# Tuning a minibinder against a globin domain

A valine stands at the centre of this binding site, a small greasy knob on a helix, with lysines and arginines around the rim. It belongs to the target, a globin domain-containing protein from Rhabditina. Every structure and binding effect described here, however plausible, is computed rather than measured.

Target sequence: MDCLNNNNNNKEADALRAQISRLTQRQRELIRTSYQSLEAESTKNGLGLFVRLFAEFPSYKAIWPQFRAIPDSSLIASDKLRNHATVYMAGLKRIVAVLDDNEKLIEATARIANSHLKWHICKYHIENMVPGLLEVLSICMEGKMTEEVSEAWQTLYDIIGNMITIQKGARKSIP

Starting minibinder, 73 residues: MDFDVGNLEEAIDKVNNSPSYTPKDKKLLIFMYKSFDEGKKKGISEDDVFDAFMDALSGDEDVEAVIKKYLKQ

A model of the two together, with the target as the first chain:
Amino acid sequence: MDCLNNNNNNKEADALRAQISRLTQRQRELIRTSYQSLEAESTKNGLGLFVRLFAEFPSYKAIWPQFRAIPDSSLIASDKLRNHATVYMAGLKRIVAVLDDNEKLIEATARIANSHLKWHICKYHIENMVPGLLEVLSICMEGKMTEEVSEAWQTLYDIIGNMITIQKGARKSIP
Amino acid sequence: MDFDVGNLEEAIDKVNNSPSYTPKDKKLLIFMYKSFDEGKKKGISEDDVFDAFMDALSGDEDVEAVIKKYLKQ
Repeated sequence: MDCLNNNNNNKEADALRAQISRLTQRQRELIRTSYQSLEAESTKNGLGLFVRLFAEFPSYKAIWPQFRAIPDSSLIASDKLRNHATVYMAGLKRIVAVLDDNEKLIEATARIANSHLKWHICKYHIENMVPGLLEVLSICMEGKMTEEVSEAWQTLYDIIGNMITIQKGARKSIP
Repeated sequence: MDFDVGNLEEAIDKVNNSPSYTPKDKKLLIFMYKSFDEGKKKGISEDDVFDAFMDALSGDEDVEAVIKKYLKQ
């Protein structure tokens, strides 16, 4: 039974499925095992991600409506950023939880990508999350980080970014 | 490896036993999982409840009050 219908949604479904097929079984296992290191200090690592994102891309605070009104001097200590980081990491857990079920993985990543459309987030923003994520991951893995792990996470985020582009009906954002 | 995130009691237990969460973090996450369960009973998807959480976290209002209102509508 096809989880999608066979009209315009069928074309979109095929594109989403093609994106998920880029993530090999080995890469899924690498993501699952390395995520355990992130989860050991989930909120701390989520905070680290956003602090690094805003340090590298200061204008990005203004892109997120939920942070726009918070002064920069208050942002790092605010309960709003901590709570956002806590729930963001729970979102990653939802993806990790279904890595072994291809249909559920397609659904989970596509729904997360779709949720970002209302915030005017495009693939470029997802790409710019990656350096901070990889740095946090490298730190929490304490020497176990490999190029293979890095590539697996980059592929996952690229897939999500491409799904945002697909769902907008625009061309994929390719630099 | 299988993750069982569909069992409310197990999800809450894992949060409570985590050494990395402060009491505030635990309260937020437990409320989120309970909200997923309540939404399921009312035909509201977990993704819609999760999106409601992300939206509520952008405001100055009490997240718990906002989400409870969302689930009662």

The valine is target Val87. The starting binder surrounds it with Leu28 from helix 2 and Phe50, Met54 and Leu57 from helix 3. Each design below is made from, and compared with, the best so far, called the current lead.

## S20F+L29E+M54D+S58H

Binder Ser20, in a loop, grazes target residues 39–42. Leu29 rests on target Thr86, Met54 on His84 and Val87, and Ser58 on Gln66. The variant is predicted to lose much of its affinity.

Phe20 meets target Glu41 and His58 reaches Trp64 and Trp119, but Glu29 only skims Thr86, and Asp54 leaves Val87 for Trp119. Replacing hydrophobic interface residues with acids is a likely cost, though no single mutation can be blamed.

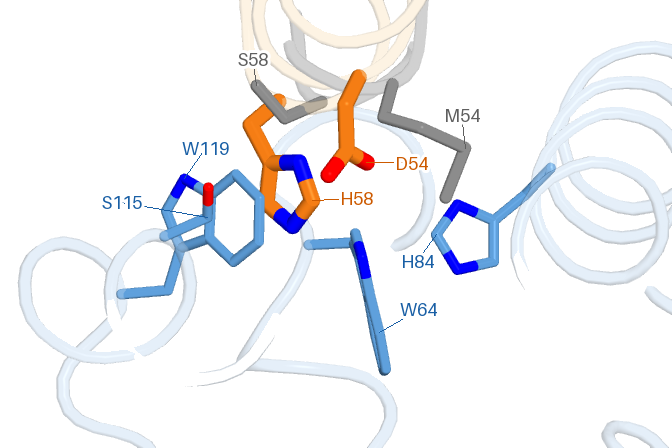
S58H and M54D near target Trp64, His84 and Trp119, with the old binder laid onto the new pose, old side chains gray, new ones orange and target residues blue. Only one of the repeated predictions is pictured each time, with dashes for its possible hydrogen bonds; the text counts only contacts that most of the models share.

## M1K+D25H

Binder Met1 has no lasting target contact, while Asp25 in helix 2 forms a salt bridge with target Arg82. The predicted call: binding is sharply reduced.

Lys1 stays free. His25 lies against target Thr43, Arg82 and Thr86 and hydrogen-bonds to Asn83, while binder Leu28 loses Thr86. The new contacts probably cannot repay the lost charge pair, although D25H is not tested alone.

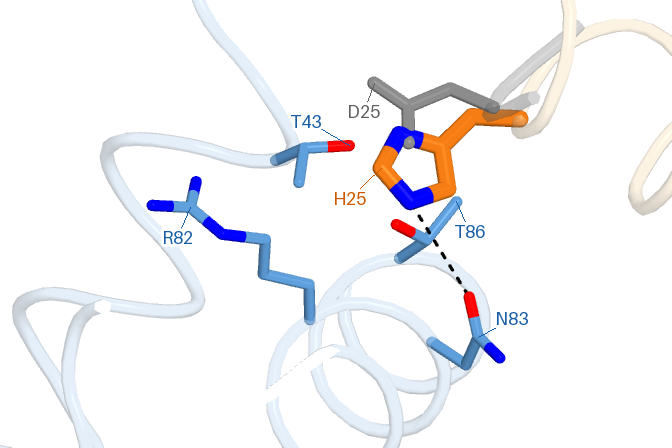
D25H beside target Thr43, Arg82, Asn83 and Thr86.

## D60G

Binder Asp60, in the loop after helix 3, pairs with target Lys80. Once D60G is introduced, the design becomes a tighter binder in the prediction, and it takes over as the current lead.

Gly60 only brushes target Gln66 and Lys80, but binder Ser58 gains a backbone hydrogen bond to Gln66, Phe50 reaches Ala90, and Asp25 settles against Arg82. Glycine's backbone freedom may let the binder seat better, outweighing the salt bridge.

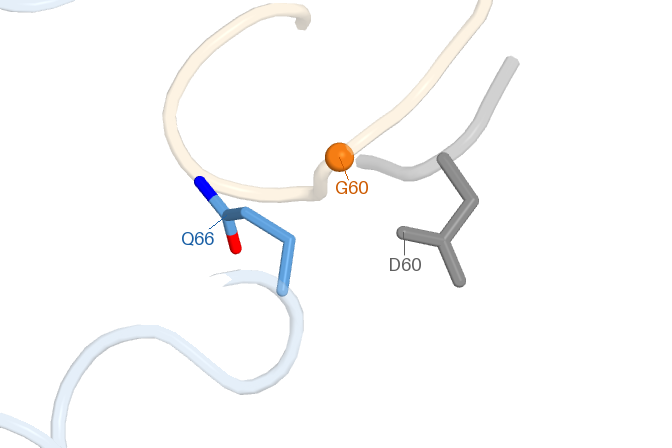
D60G near target Gln66, with the old binder laid onto the new pose.

## F50M

Binder Phe50 spreads across target Val87, Ala90, Gly91 and Arg94. Predicted engagement of the target wanes with F50M.

Met50 keeps only Val87. Alanine and glycine leave a shallow patch on a helix, which a flat ring probably covers better than a flexible chain does.

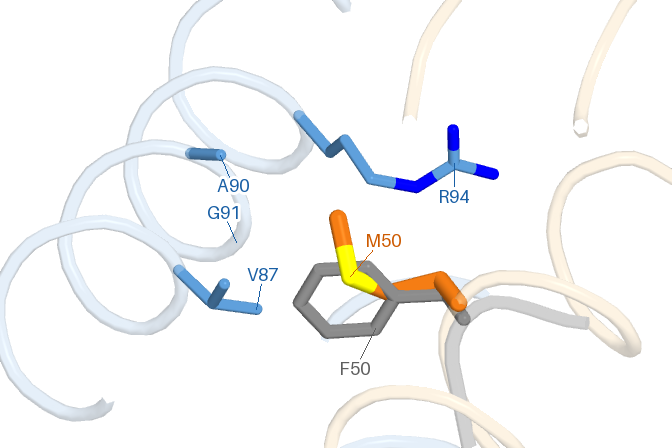
F50M facing target Val87, Ala90, Gly91 and Arg94.

## S20K

In the current lead, Ser20 hydrogen-bonds to the backbone of target Ala40 and touches Glu41. After S20K, the binder is expected to hold on far more loosely.

Lys20 bonds to the Glu39 backbone instead, while binder Tyr21 loses target Ser42 and Met32 loses Ala90. Nearby glutamates make lysine look attractive, but its length may displace the loop.

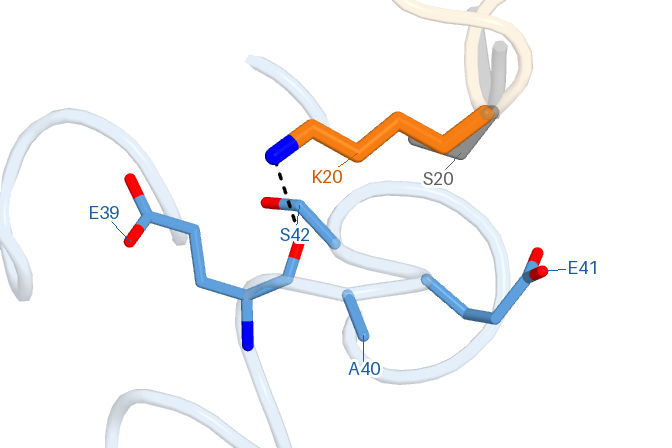
S20K beside target Glu39, Ala40, Glu41 and Ser42.

## F50A

This mutation removes the binder ring lying over target Val87, Ala90, Gly91 and Arg94. With F50A, computed binding comes out far weaker than for the current lead.

Ala50 scarcely reaches Arg94. The order of phenylalanine, then methionine, then alanine suggests that coverage of this patch is what matters.

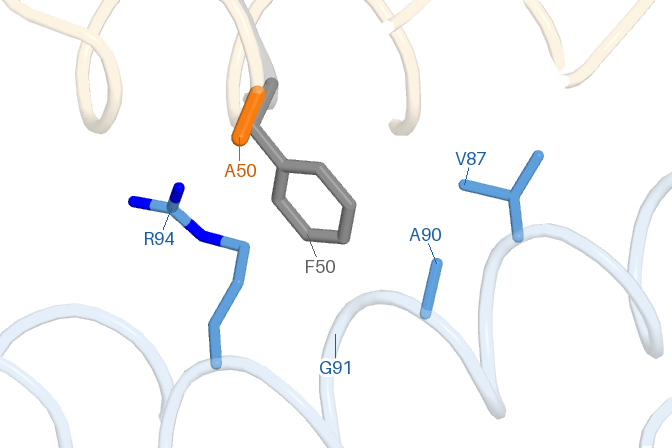
F50A facing target Val87, Ala90, Gly91 and Arg94.

## D4F+T22S+M32L+D55A

In the binder's loops, Asp4 is free and Thr22 grazes target Arg82. Met32 in helix 2 touches target Ala90, and Asp55 in helix 3 pairs with Lys118 and hydrogen-bonds to Trp119. The variant is predicted to lose a great deal of affinity.

Ala55 touches Trp119 without those polar bonds. Phe4, Ser22 and Leu32 make only glancing contacts, and binder Phe50 loses Ala90 and Arg94. Either the missing acid or the poorer ring packing could contribute.

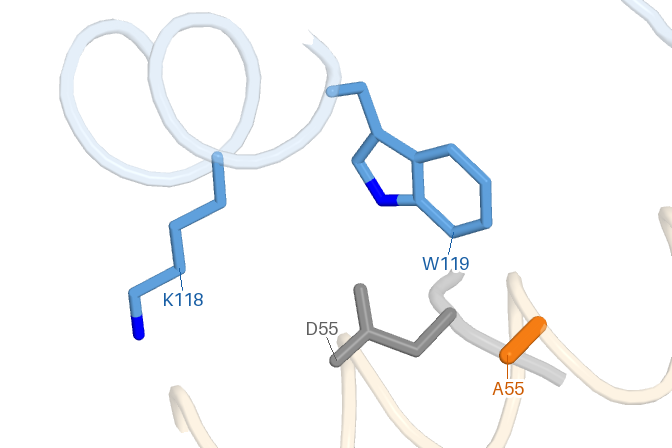
D55A beside target Lys118 and Trp119.

## F53R+G60N

Binder Phe53 in helix 3 lightly touches target Val87, as Gly60 does Gln66 and Lys80. The predicted call: binding is greatly reduced.

No reliable pose emerges, so contacts cannot explain the result. Arginine may disrupt hydrophobic packing, or asparagine may restrict the loop.

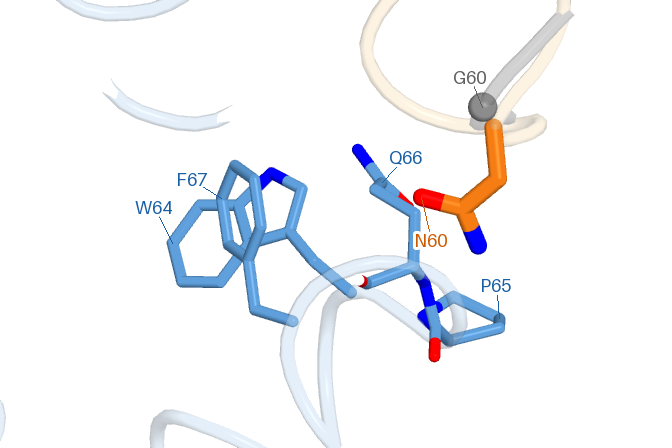
G60N near target Trp64, Pro65, Gln66 and Phe67, with the variant laid onto the earlier design's pose.

## E10D

Binder Glu10 in helix 1 has no persistent target partner. Once E10D is introduced, predicted binding is neither appreciably tighter nor weaker, and the mutation is not kept.

Asp10 also stays clear, although binder Ser20 loses its bond to target Ala40. Shortening an acid away from the interface seems to matter little.

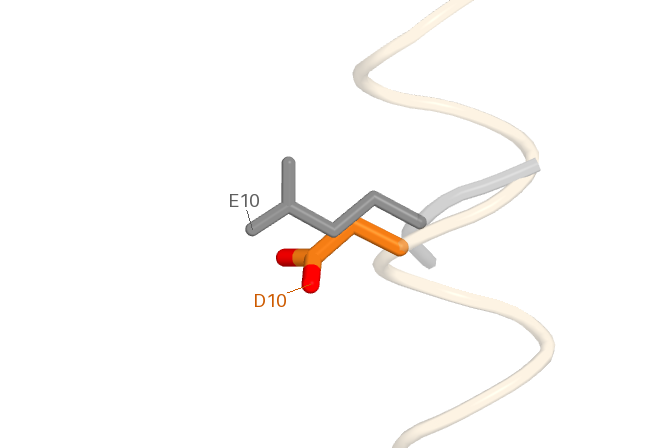
E10D, with no target residue near enough to draw.

## F36M+G59L

Binder Phe36 in helix 2 now only grazes target Arg94, and Gly59 at the end of helix 3 grazes Gln66. Modelled engagement intensifies, and this design becomes the current lead.

Met36 still skims Arg94, whereas Leu59 lies against target Trp119. Binder Phe53 closes on Val87 and Ser58 bonds backbone to backbone with Gln66, though Met32 loses Ala90. Leucine covering the tryptophan ring is a plausible cause, but neither mutation is tested alone.

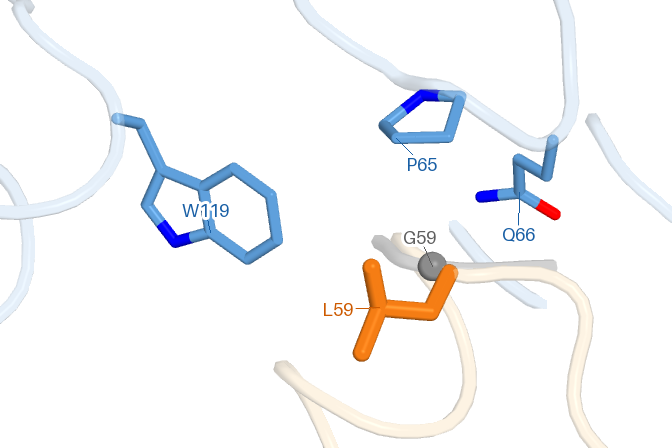
G59L beside target Pro65, Gln66 and Trp119.

## S20W

Binder Ser20 hydrogen-bonds to the backbone of target Ala40. After S20W, the binder is predicted to hold on more loosely than the current lead does.

Trp20 keeps that bond and touches Glu41, but binder Tyr21 loses Ser42, and binder Lys14 approaches the like-charged target Lys93. Lysine at position 20 also costs the Tyr21 contact, so bulk is probably the shared problem.

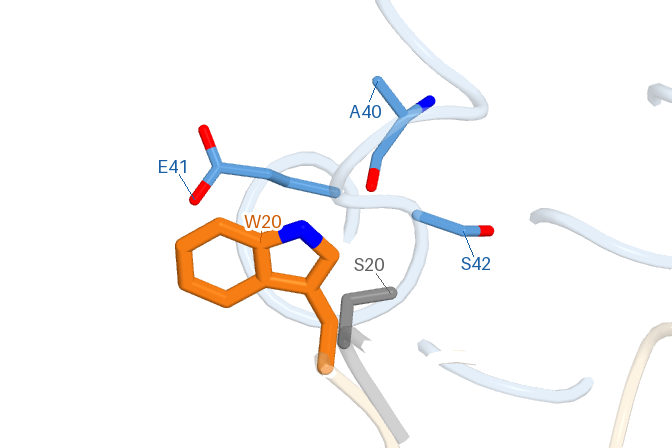
S20W beside target Ala40, Glu41 and Ser42.

## L28Q+M36W+D47Y+L57I

Binder Leu28 touches target Asn83 and Val87, Met36 skims Arg94, and Leu57 touches Val87. Asp47 in helix 3 forms salt bridges with target Arg94 and Arg111. With these mutations, predicted binding comes out far weaker.

Gln28 adds a hydrogen bond to Asn83, Trp36 leans on Arg94, and Ile57 preserves leucine's contacts. Tyr47 touches target Glu107, Ala108 and Arg111 without salt bridges, and binder Phe50 loses Arg94. Disruption around the arginines is a reasonable suspect, though the effects cannot be separated.

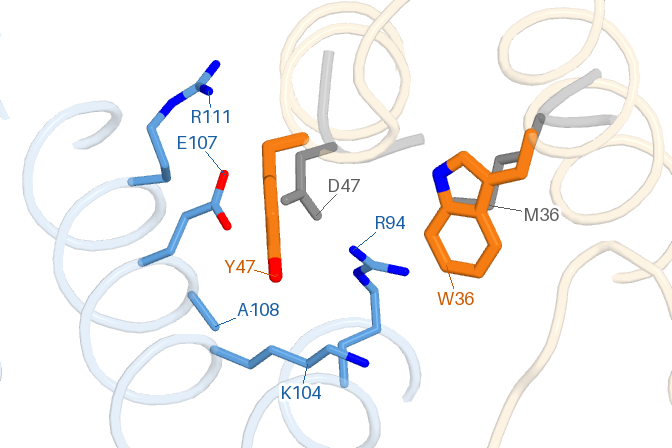
D47Y and M36W near target Arg94, Glu107, Ala108 and Arg111.

## D51H+L57Y

In helix 3, binder Asp51 brushes target Arg111 and Ser115, while Leu57 touches Val87 and makes a backbone hydrogen bond to Gln66. The variant is expected to suffer a large loss of affinity.

His51 meets target Arg111 and Ile112, and Tyr57 adds Asn83, but the pose shifts and binder Ser58 loses its backbone bond with Gln66. The larger rings may push the helix out of place.

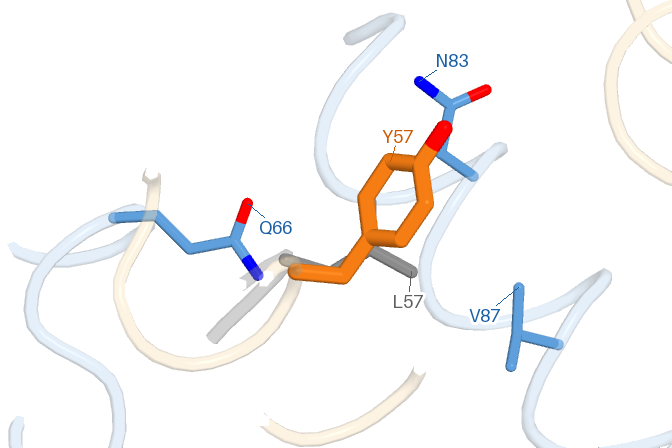
L57Y beside target Gln66, Asn83 and Val87.

## G6P

Binder Gly6 lies in a loop with no stable target contact. The predicted call: binding is essentially unchanged, and the current lead stays.

Pro6 finds no partner either, so this loop appears to tolerate stiffening.

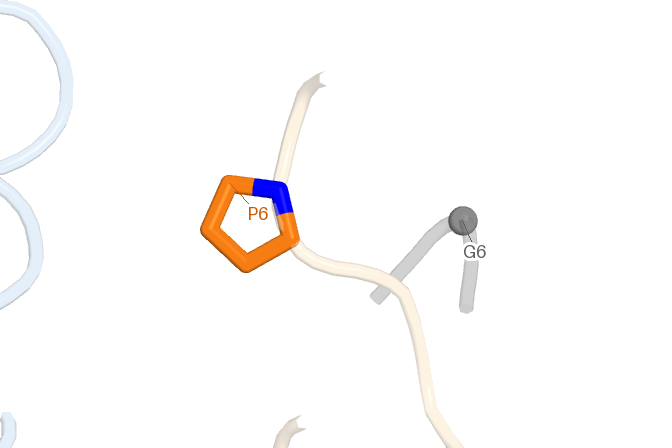
G6P, with the old binder laid onto the new pose and no target residue near enough to draw.

## V5A+S18N+K26R+D37E

Binder Val5 and Ser18 sit in loops, Lys26 and Asp37 in helix 2, and none consistently touches the target. Once these mutations are introduced, the design becomes a tighter binder by prediction, and all four are carried forward.

Only Asn18 reaches the target, hydrogen-bonding to the Glu39 backbone. Binder Asp25 also gains target Thr43 and Met36 settles on Arg94, although Lys14 nears target Lys93. The new bond may secure the loop, but the credit belongs to the group.

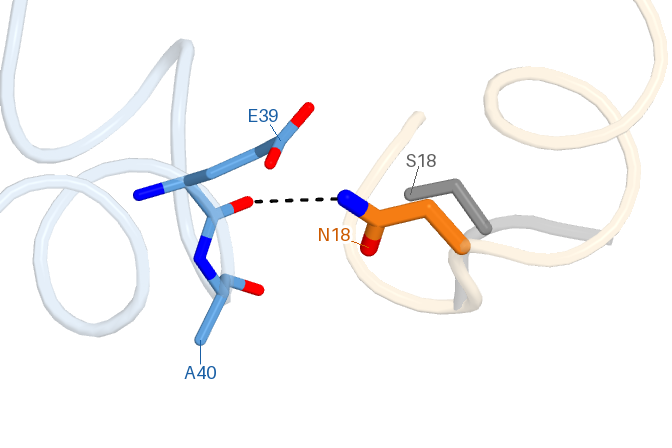
S18N beside target Glu39 and Ala40.

## V5A+S18N+K26R+F36M+D37E+G59L+D60G

This last lead is the best design overall. Its modelled interface is confident, and it is predicted to bind far better than the start.

Final sequence: MDFDAGNLEEAIDKVNNNPSYTPKDRKLLIFMYKSMEEGKKKGISEDDVFDAFMDALSLGEDVEAVIKKYLKQ

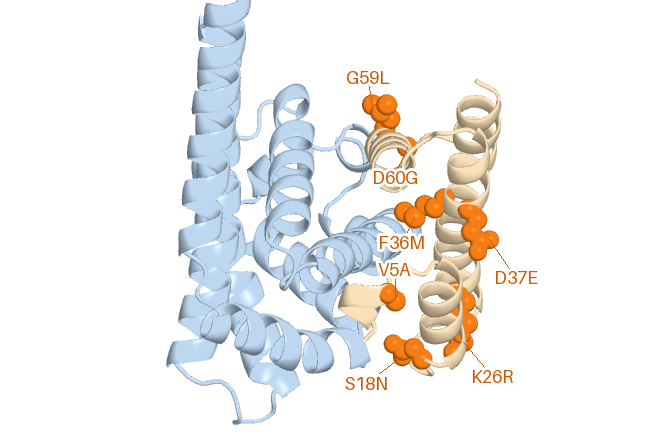
The final complex, with the target pale blue, the binder pale orange and side chains that differ from the start as orange spheres.

## What this target wants

The predictions favor a hydrophobic cluster around target Val87, supplied by binder Leu28, Phe50, Phe53, Met54 and Leu57, with Leu29 on neighbouring Thr86. The clearest evidence is for an aromatic ring at position 50. Around this centre they favor complementary charges: binder Asp25 for target Arg82, Glu46 and Asp47 for Arg94, Asp48 and Asp51 for Arg111, Asp55 for Lys118, and Lys24 for Asp79.

At the binder's edges, they favor a small serine at 20 and glycine at 60. Leu59 against target Trp119 and Asn18 against the Glu39 backbone also look useful, though both arrive with other mutations.

The predictions argue against bulk at position 20, a smaller side chain at 50 and, less certainly, placing charges in the hydrophobic cluster or removing the acids at 25, 47 and 55.